Engineer: The target is a Geobacteraceae response regulator receiver protein: MARILLIDDDPQVRTVLKGFLQIGGHRVIEAENGRQGQRRLLDEQVDLVITDIVMPESDGFEVIMSSARKDSSLKIIAITGGSPNLTQQTLLTIAQRMPVSKVLAKPVTCEVLLTAVQDALAATAPQQLL

The starting binder is a nanobody, numbered sequentially along its chain: EVQLLESGGGEVQPGGSLRLSCAASGFTISGKMMSWYRQAPGKQREWVSVITTGGYTFYAESVKGRFTISRDNAKNTLYLQMSSLRAEDTAVYYCAKIGFRRYDLSDGYWGQGTLVTVKP

Predicted complex (target, then binder):
Amino acid sequence: MARILLIDDDPQVRTVLKGFLQIGGHRVIEAENGRQGQRRLLDEQVDLVITDIVMPESDGFEVIMSSARKDSSLKIIAITGGSPNLTQQTLLTIAQRMPVSKVLAKPVTCEVLLTAVQDALAATAPQQLL
Amino acid sequence: EVQLLESGGGEVQPGGSLRLSCAASGFTISGKMMSWYRQAPGKQREWVSVITTGGYTFYAESVKGRFTISRDNAKNTLYLQMSSLRAEDTAVYYCAKIGFRRYDLSDGYWGQGTLVTVKP
């Protein structure tokens, strides 16, 4: 059981992903944008961050970089569906160079999400190698 | 109306430098995800660089270490500083505002492009 911060600006996607994580027995803390997500990290104990990348106002890259700087032991999973003019493939390529445990492409299945979460929580500090 | 206007292209010798500018109007580039793309003759458009909402920068492997993306919020202008130019950098360069997917807003935009020619 882990405390997972889920950041996604799409409420339908966020609801689906929360449901998947709850099936895995995890406690979910929601945020609808990067700013709210960063506030949650100050106010809550969080074991893992799951963040979308392309979001208005404060994108997931900002979330990843500020979270890793604050706490290098914090596990981070990035997810992305792309945008009209920044393809999912390009975003996946960029995210592989960042301090994250895993990068997932939307749509994400329950099995894929829960496996990624389990792997991230079991790993030791791979973010320093990124 | 949102507009992106690139400038600063031209001919340059190998090893030379150019600075591309992208003047934005109709929106404020501060806090937006902005990108450069390029399209060489006979090739598909390819991603070059992105600057995130918070100012982090990322580059395609082929240009990393030679190109620098930046912005001047006071001038509402995006830049691409290109150095150590090679023949394979010859392309039309496009500025882009990166959109996001939501029900009632699709706001990704492209500029018209500026030609960079690196003579062999």

Where do they meet?

Analyst: All structures and binding effects here are predictions, not measurements. The binder's CDR2 covers target Asp59 and helical residues Phe61, Glu62 and Met65. CDR3 lies against the target loops around Pro56 and Asn85.

Engineer: The first trial is G31A/Y59F/R101E. Gly31 in CDR1 grazes target Glu57, Tyr59's backbone in CDR2 hydrogen-bonds to target Arg97, and Arg101 in CDR3 brushes target Gly82 to Pro84. Is binding stronger or weaker?

Analyst: Weaker, by prediction. No reliable pose emerges to show which mutation is responsible.

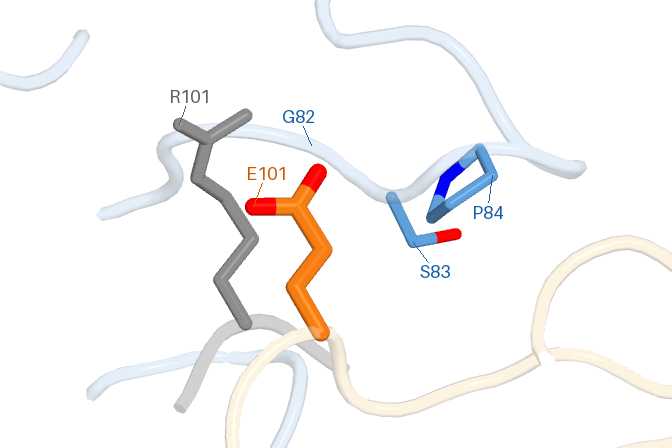
R101E beside target Gly82, Ser83 and Pro84, with the old side chain gray, the new orange and target residues blue. Here and below, any dashes link polar atoms that lie close in one sampled model; some don't hold up in repeat predictions, and the text doesn't count them.

Engineer: In CDR2, Thr52 rests on target Phe61. Does the binder attach better after T52Q?

Analyst: No, it is predicted to attach less well. Its placement is uncertain, but glutamine may be too long here.

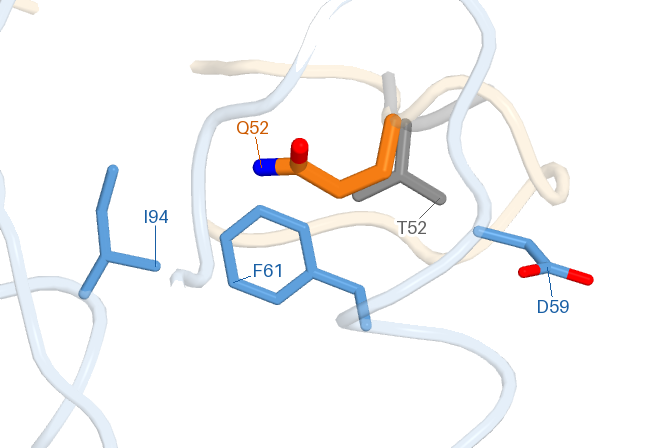
T52Q with target Asp59, Phe61 and Ile94.

Engineer: Gly54 in CDR2 skims target Asp59 and Glu62, while Ile98 in CDR3 contacts target Asn85 and Leu86. Predict how G54H/I98F shifts affinity.

Analyst: Downward; it likely drops sharply, with no dependable pose. Either ring could crowd the interface.

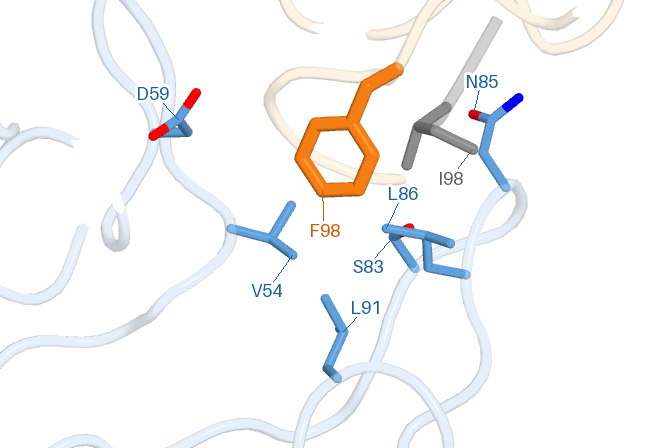
I98F with target Val54, Asn85 and Leu86.

Engineer: T52S trims the binder threonine lying against target Phe61. Which direction does affinity move?

Analyst: Upward, as modelled, so T52S enters the working design. Ser52 keeps that contact and hydrogen-bonds to target Glu62. Binder Met33 gains target Val54, though binder Thr53 and Tyr59 release target Glu57 and Arg97, respectively. Shedding the methyl probably lets the hydroxyl reach the carboxylate.

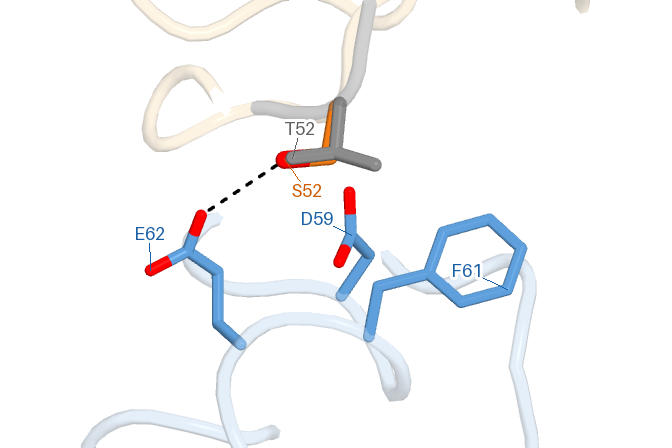
T52S with target Asp59, Phe61 and Glu62.

Engineer: S52M/G99P replaces that serine and CDR3's Gly99, whose backbone hydrogen-bonds to target Ser83 and Asn85. Stronger or weaker?

Analyst: Far weaker in the prediction, without a settled pose. Methionine lacks a hydroxyl and proline a backbone NH, so either could break hydrogen bonds.

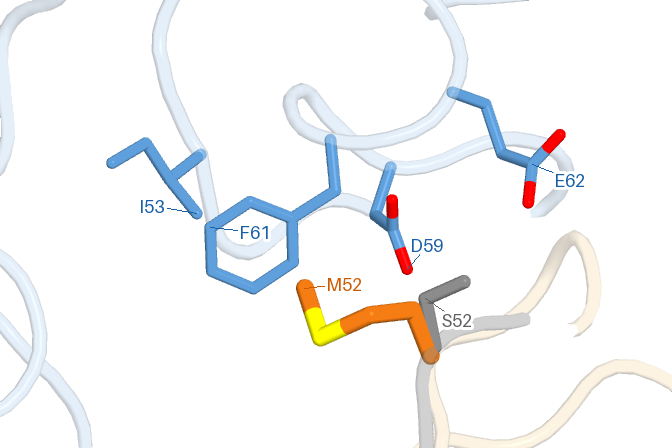
S52M overlaid on the earlier pose, near target Phe61 and Glu62.

Engineer: Thr53 in CDR2 hydrogen-bonds to target Asp59's side chain and backbone. Arg102 in CDR3 bonds to target Asp9's backbone and touches Asp10. Does T53R/R102F improve attachment?

Analyst: No, expected attachment is much poorer, and the geometry is unresolved. Arginine may not fit against target Asp59, and phenylalanine may suit the acidic patch badly.

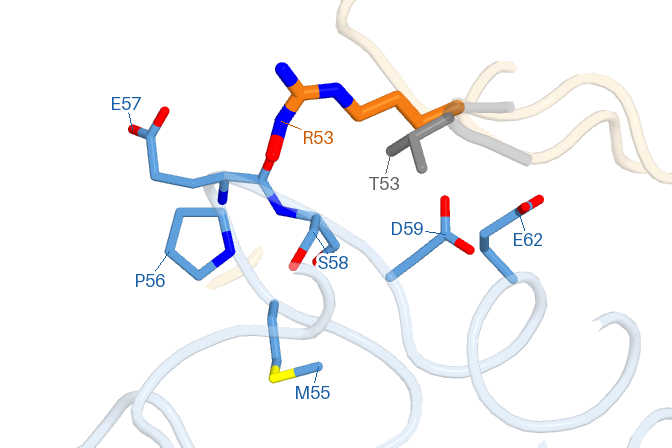
T53R with target Glu57, Asp59 and Glu62.

Engineer: Tyr56 in CDR2 leans on target Glu62 and Met65 and hydrogen-bonds to Arg69. Predict the shift with Y56M.

Analyst: Neither direction; affinity is likely unchanged, and tyrosine stays. Met56 meets target Phe61, Met65 and Met98, while binder Gly55 loses its backbone bond to target Glu62. Nonpolar packing may offset the lost hydrogen bonds.

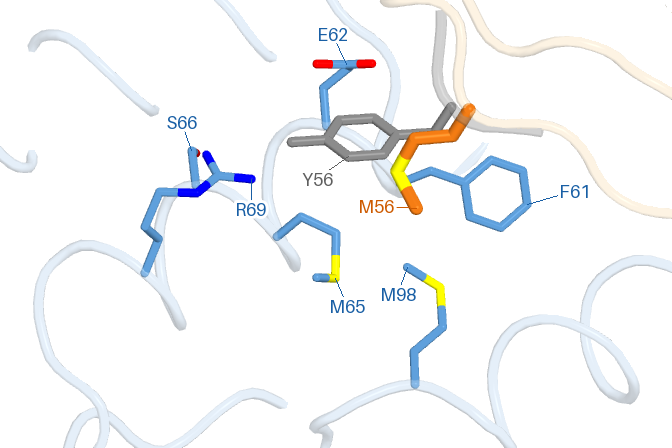
Y56M with target Phe61, Met65, Arg69 and Met98.

Engineer: Binder Gly54 now bonds through its backbone to target Glu62, and Ile98 still meets target Asn85 and Leu86. Where does affinity move with G54F/I98L?

Analyst: Steeply downward, as computed, with no trustworthy pose. The loop may need glycine's flexibility, or the packing may need isoleucine's shape.

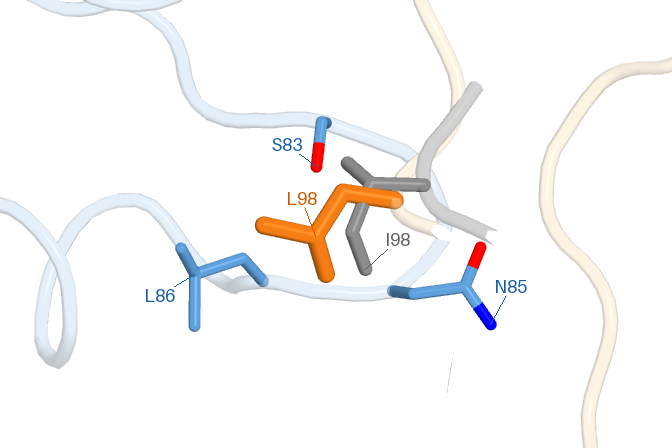
I98L with target Ser83, Asn85 and Leu86.

Engineer: In CDR3, Phe100 covers target Val54, Met55 and Pro56, and Gly108 grazes target Asn85. Is F100Y/G108S stronger or weaker?

Analyst: Stronger, by prediction, and both mutations carry forward. Tyr100 covers the same residues, Ser108 brushes target Pro84 and Asn85, and binder Gly55 loses its bond to target Glu62. These contacts don't explain the gain.

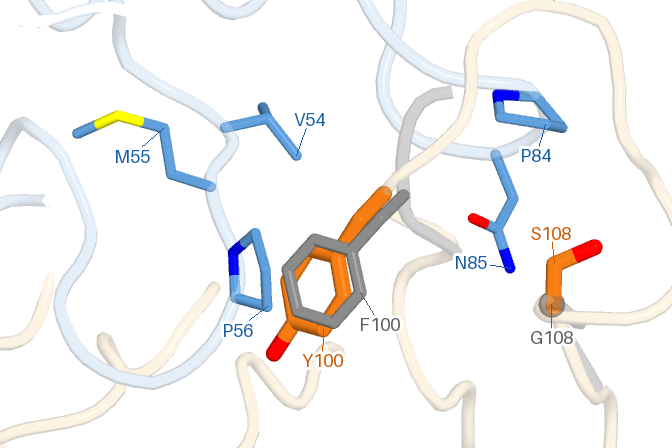
F100Y/G108S with target Val54, Met55, Pro56, Pro84 and Asn85.

Engineer: Gly55 in CDR2 now only skims target Glu62. In CDR3, Leu105 rests on target Pro84, and Ser108 brushes that same loop. Does G55S/L105T/S108A attach better?

Analyst: Yes, it is predicted to, and it becomes the working design. Ser55's backbone hydrogen-bonds to target Glu62, which binder Ser52 now also presses against. Thr105 and Ala108 keep their predecessors' contacts. A snugger CDR2 may help, though no mutation is isolated.

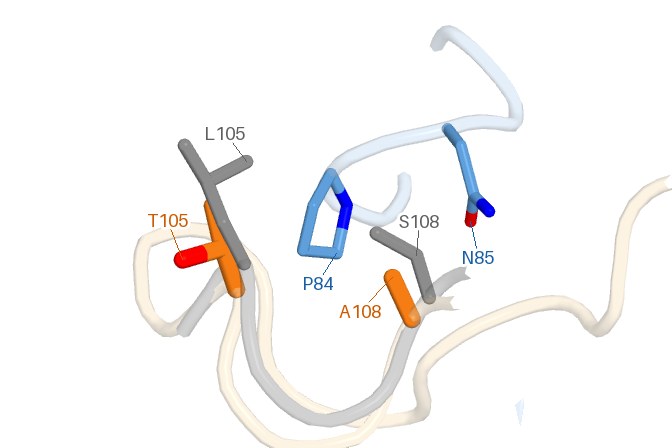
S108A and L105T with target Pro84 and Asn85.

Engineer: S55H/I98Y replaces the binder serine bonded to target Glu62 and the isoleucine against target Asn85 and Leu86. Predict the direction.

Analyst: Downward; affinity likely falls a long way. His55 keeps the backbone bond, and binder Thr53 gains contact with target Glu57. However, Tyr98 retains only target Leu86, and binder Gly99 loses its bond to target Asn85. The bulky ring plausibly displaces that loop, though histidine may contribute.

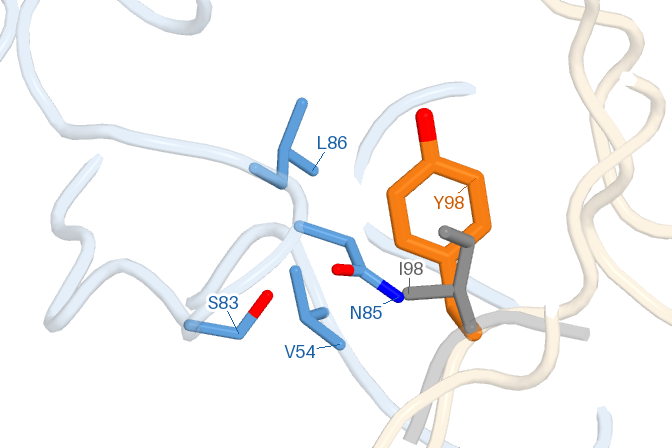
I98Y with target Ser83, Asn85 and Leu86.

Engineer: Binder Ser52 touches target Phe61 and hydrogen-bonds to Glu62. Which way does affinity move with S52D?

Analyst: Far downward, as modelled. No convincing pose results, but target Asp59 and Glu62 probably repel the added negative charge.

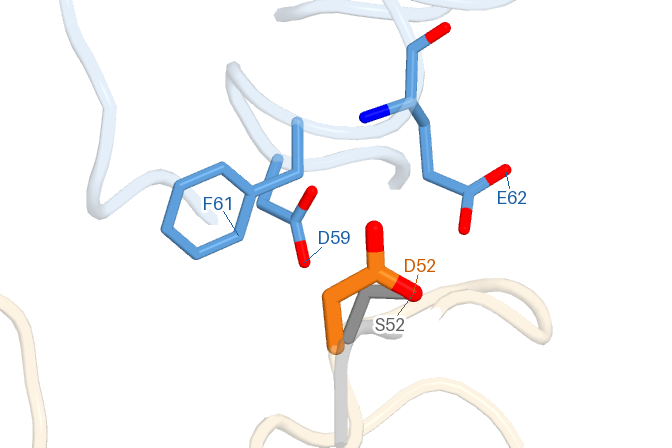
S52D overlaid on the earlier pose, near target Asp59, Phe61 and Glu62.

Engineer: Met34 in CDR1 has no lasting target contact, while binder Thr105 sits on target Pro84. Is M34F/T105A stronger or weaker?

Analyst: Neither; predicted binding is about equal, so the working design stands. Phe34 makes no steady contact either, and Ala105 only grazes target Pro84. Binder Gly31 gains a backbone bond with target Glu57 and binder Ala108 settles against target Asn85, perhaps compensating.

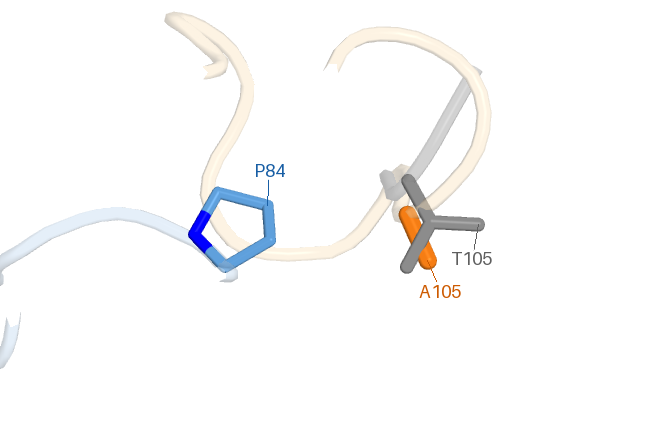
T105A with target Pro84.

Engineer: Binder Thr53 bonds to target Asp59, Arg102 now skims target Gly81 to Pro84 and Lys106, and Thr105 meets target Pro84. Does T53S/R102M/T105R attach better?

Analyst: No, computed attachment is about as before, and none is kept. Ser53 preserves the hydrogen bonds, Met102 contacts target Ser83, and Arg105 lies on target Pro84. At binder position 53, the hydroxyl seems to matter more than the methyl.

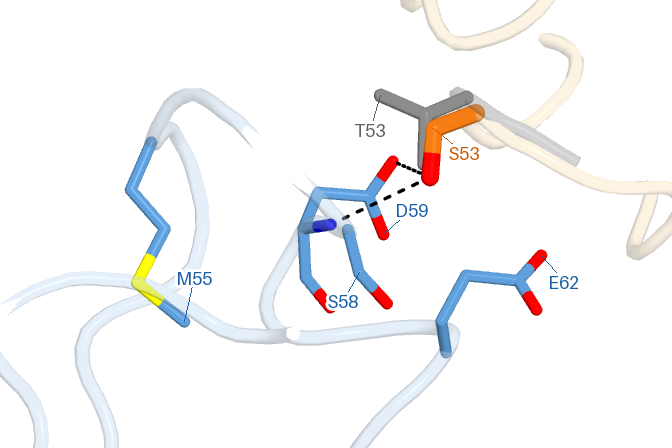
T53S with target Ser58, Asp59 and Glu62.

Engineer: Binder Tyr56 lies against target Glu62 and Met65. Predict the shift with Y56I.

Analyst: Neither direction; affinity likely holds, and tyrosine remains. Ile56 keeps those contacts and adds target Phe61, suggesting that nonpolar bulk is enough.

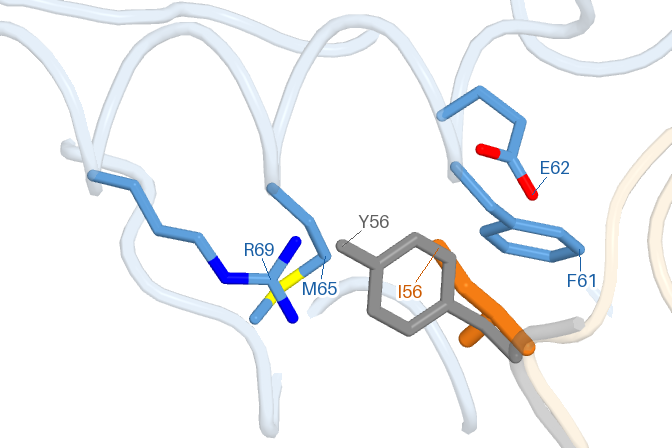
Y56I with target Phe61, Glu62 and Met65.

Engineer: Binder Tyr100 covers target Met55 and Pro56, and Arg102 lightly touches the target loop around Ser83. Where does affinity move with Y100F/R102S?

Analyst: Downward, by prediction. Phe100 contacts target Val54, Met55 and Pro56, and Ser102 grazes target Pro84, leaving the cause unclear. Together with F100Y/G108S, this hints that tyrosine is preferred, but neither trial isolates it.

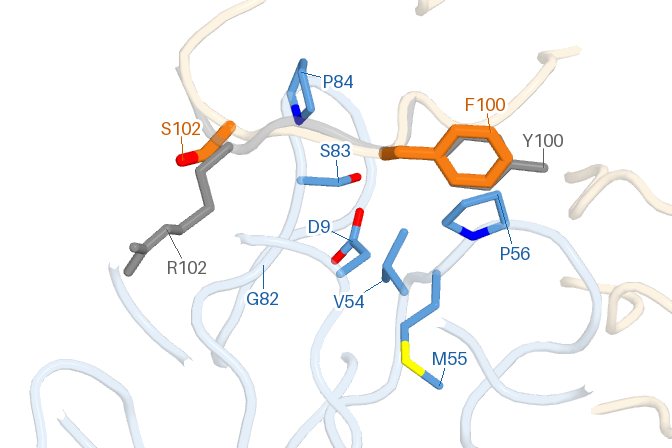
Y100F/R102S with target Asp9, Met55, Pro56 and Pro84.

Engineer: Which design comes out best overall?

Analyst: The one carrying T52S/G55S/F100Y/L105T/G108A, with a confidently modelled interface and far better predicted binding than the start: EVQLLESGGGEVQPGGSLRLSCAASGFTISGKMMSWYRQAPGKQREWVSVISTGSYTFYAESVKGRFTISRDNAKNTLYLQMSSLRAEDTAVYYCAKIGYRRYDTSDAYWGQGTLVTVKP

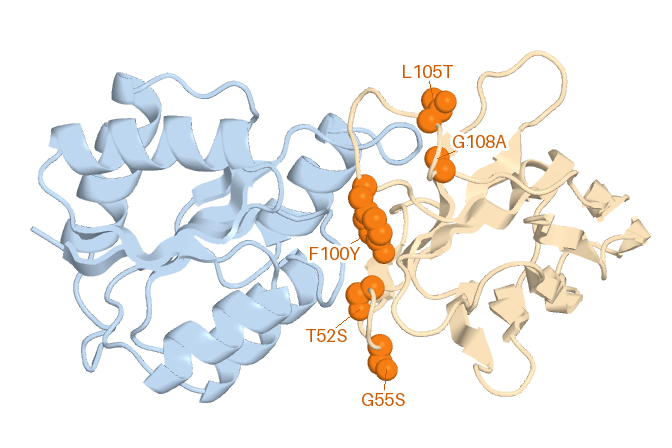
The final complex, with the target pale blue, the binder pale orange and side chains differing from the start as orange spheres.

Engineer: What does this target want from a binder?

Analyst: Against target Asp59 and Glu62, the predictions favor a compact, hydrogen-bonding CDR2: serine at 52, threonine or serine at 53, and backbone bonds from Gly54 and Ser55. Binder position 56 accepts tyrosine, methionine or isoleucine against target Met65, while binder Met33, Trp47 and Phe58, never varied, cover the nonpolar surface around target Phe61 and Ile94.

In CDR3, they favor Ile98 and Gly99 against target Asn85, and probably Tyr100 over target Pro56. Binder position 105 appears tolerant. They disfavor long or acidic side chains at binder position 52. Rings at 54, arginine at 53, proline at 99 and replacements for Ile98 also look risky, although each appears only alongside another mutation.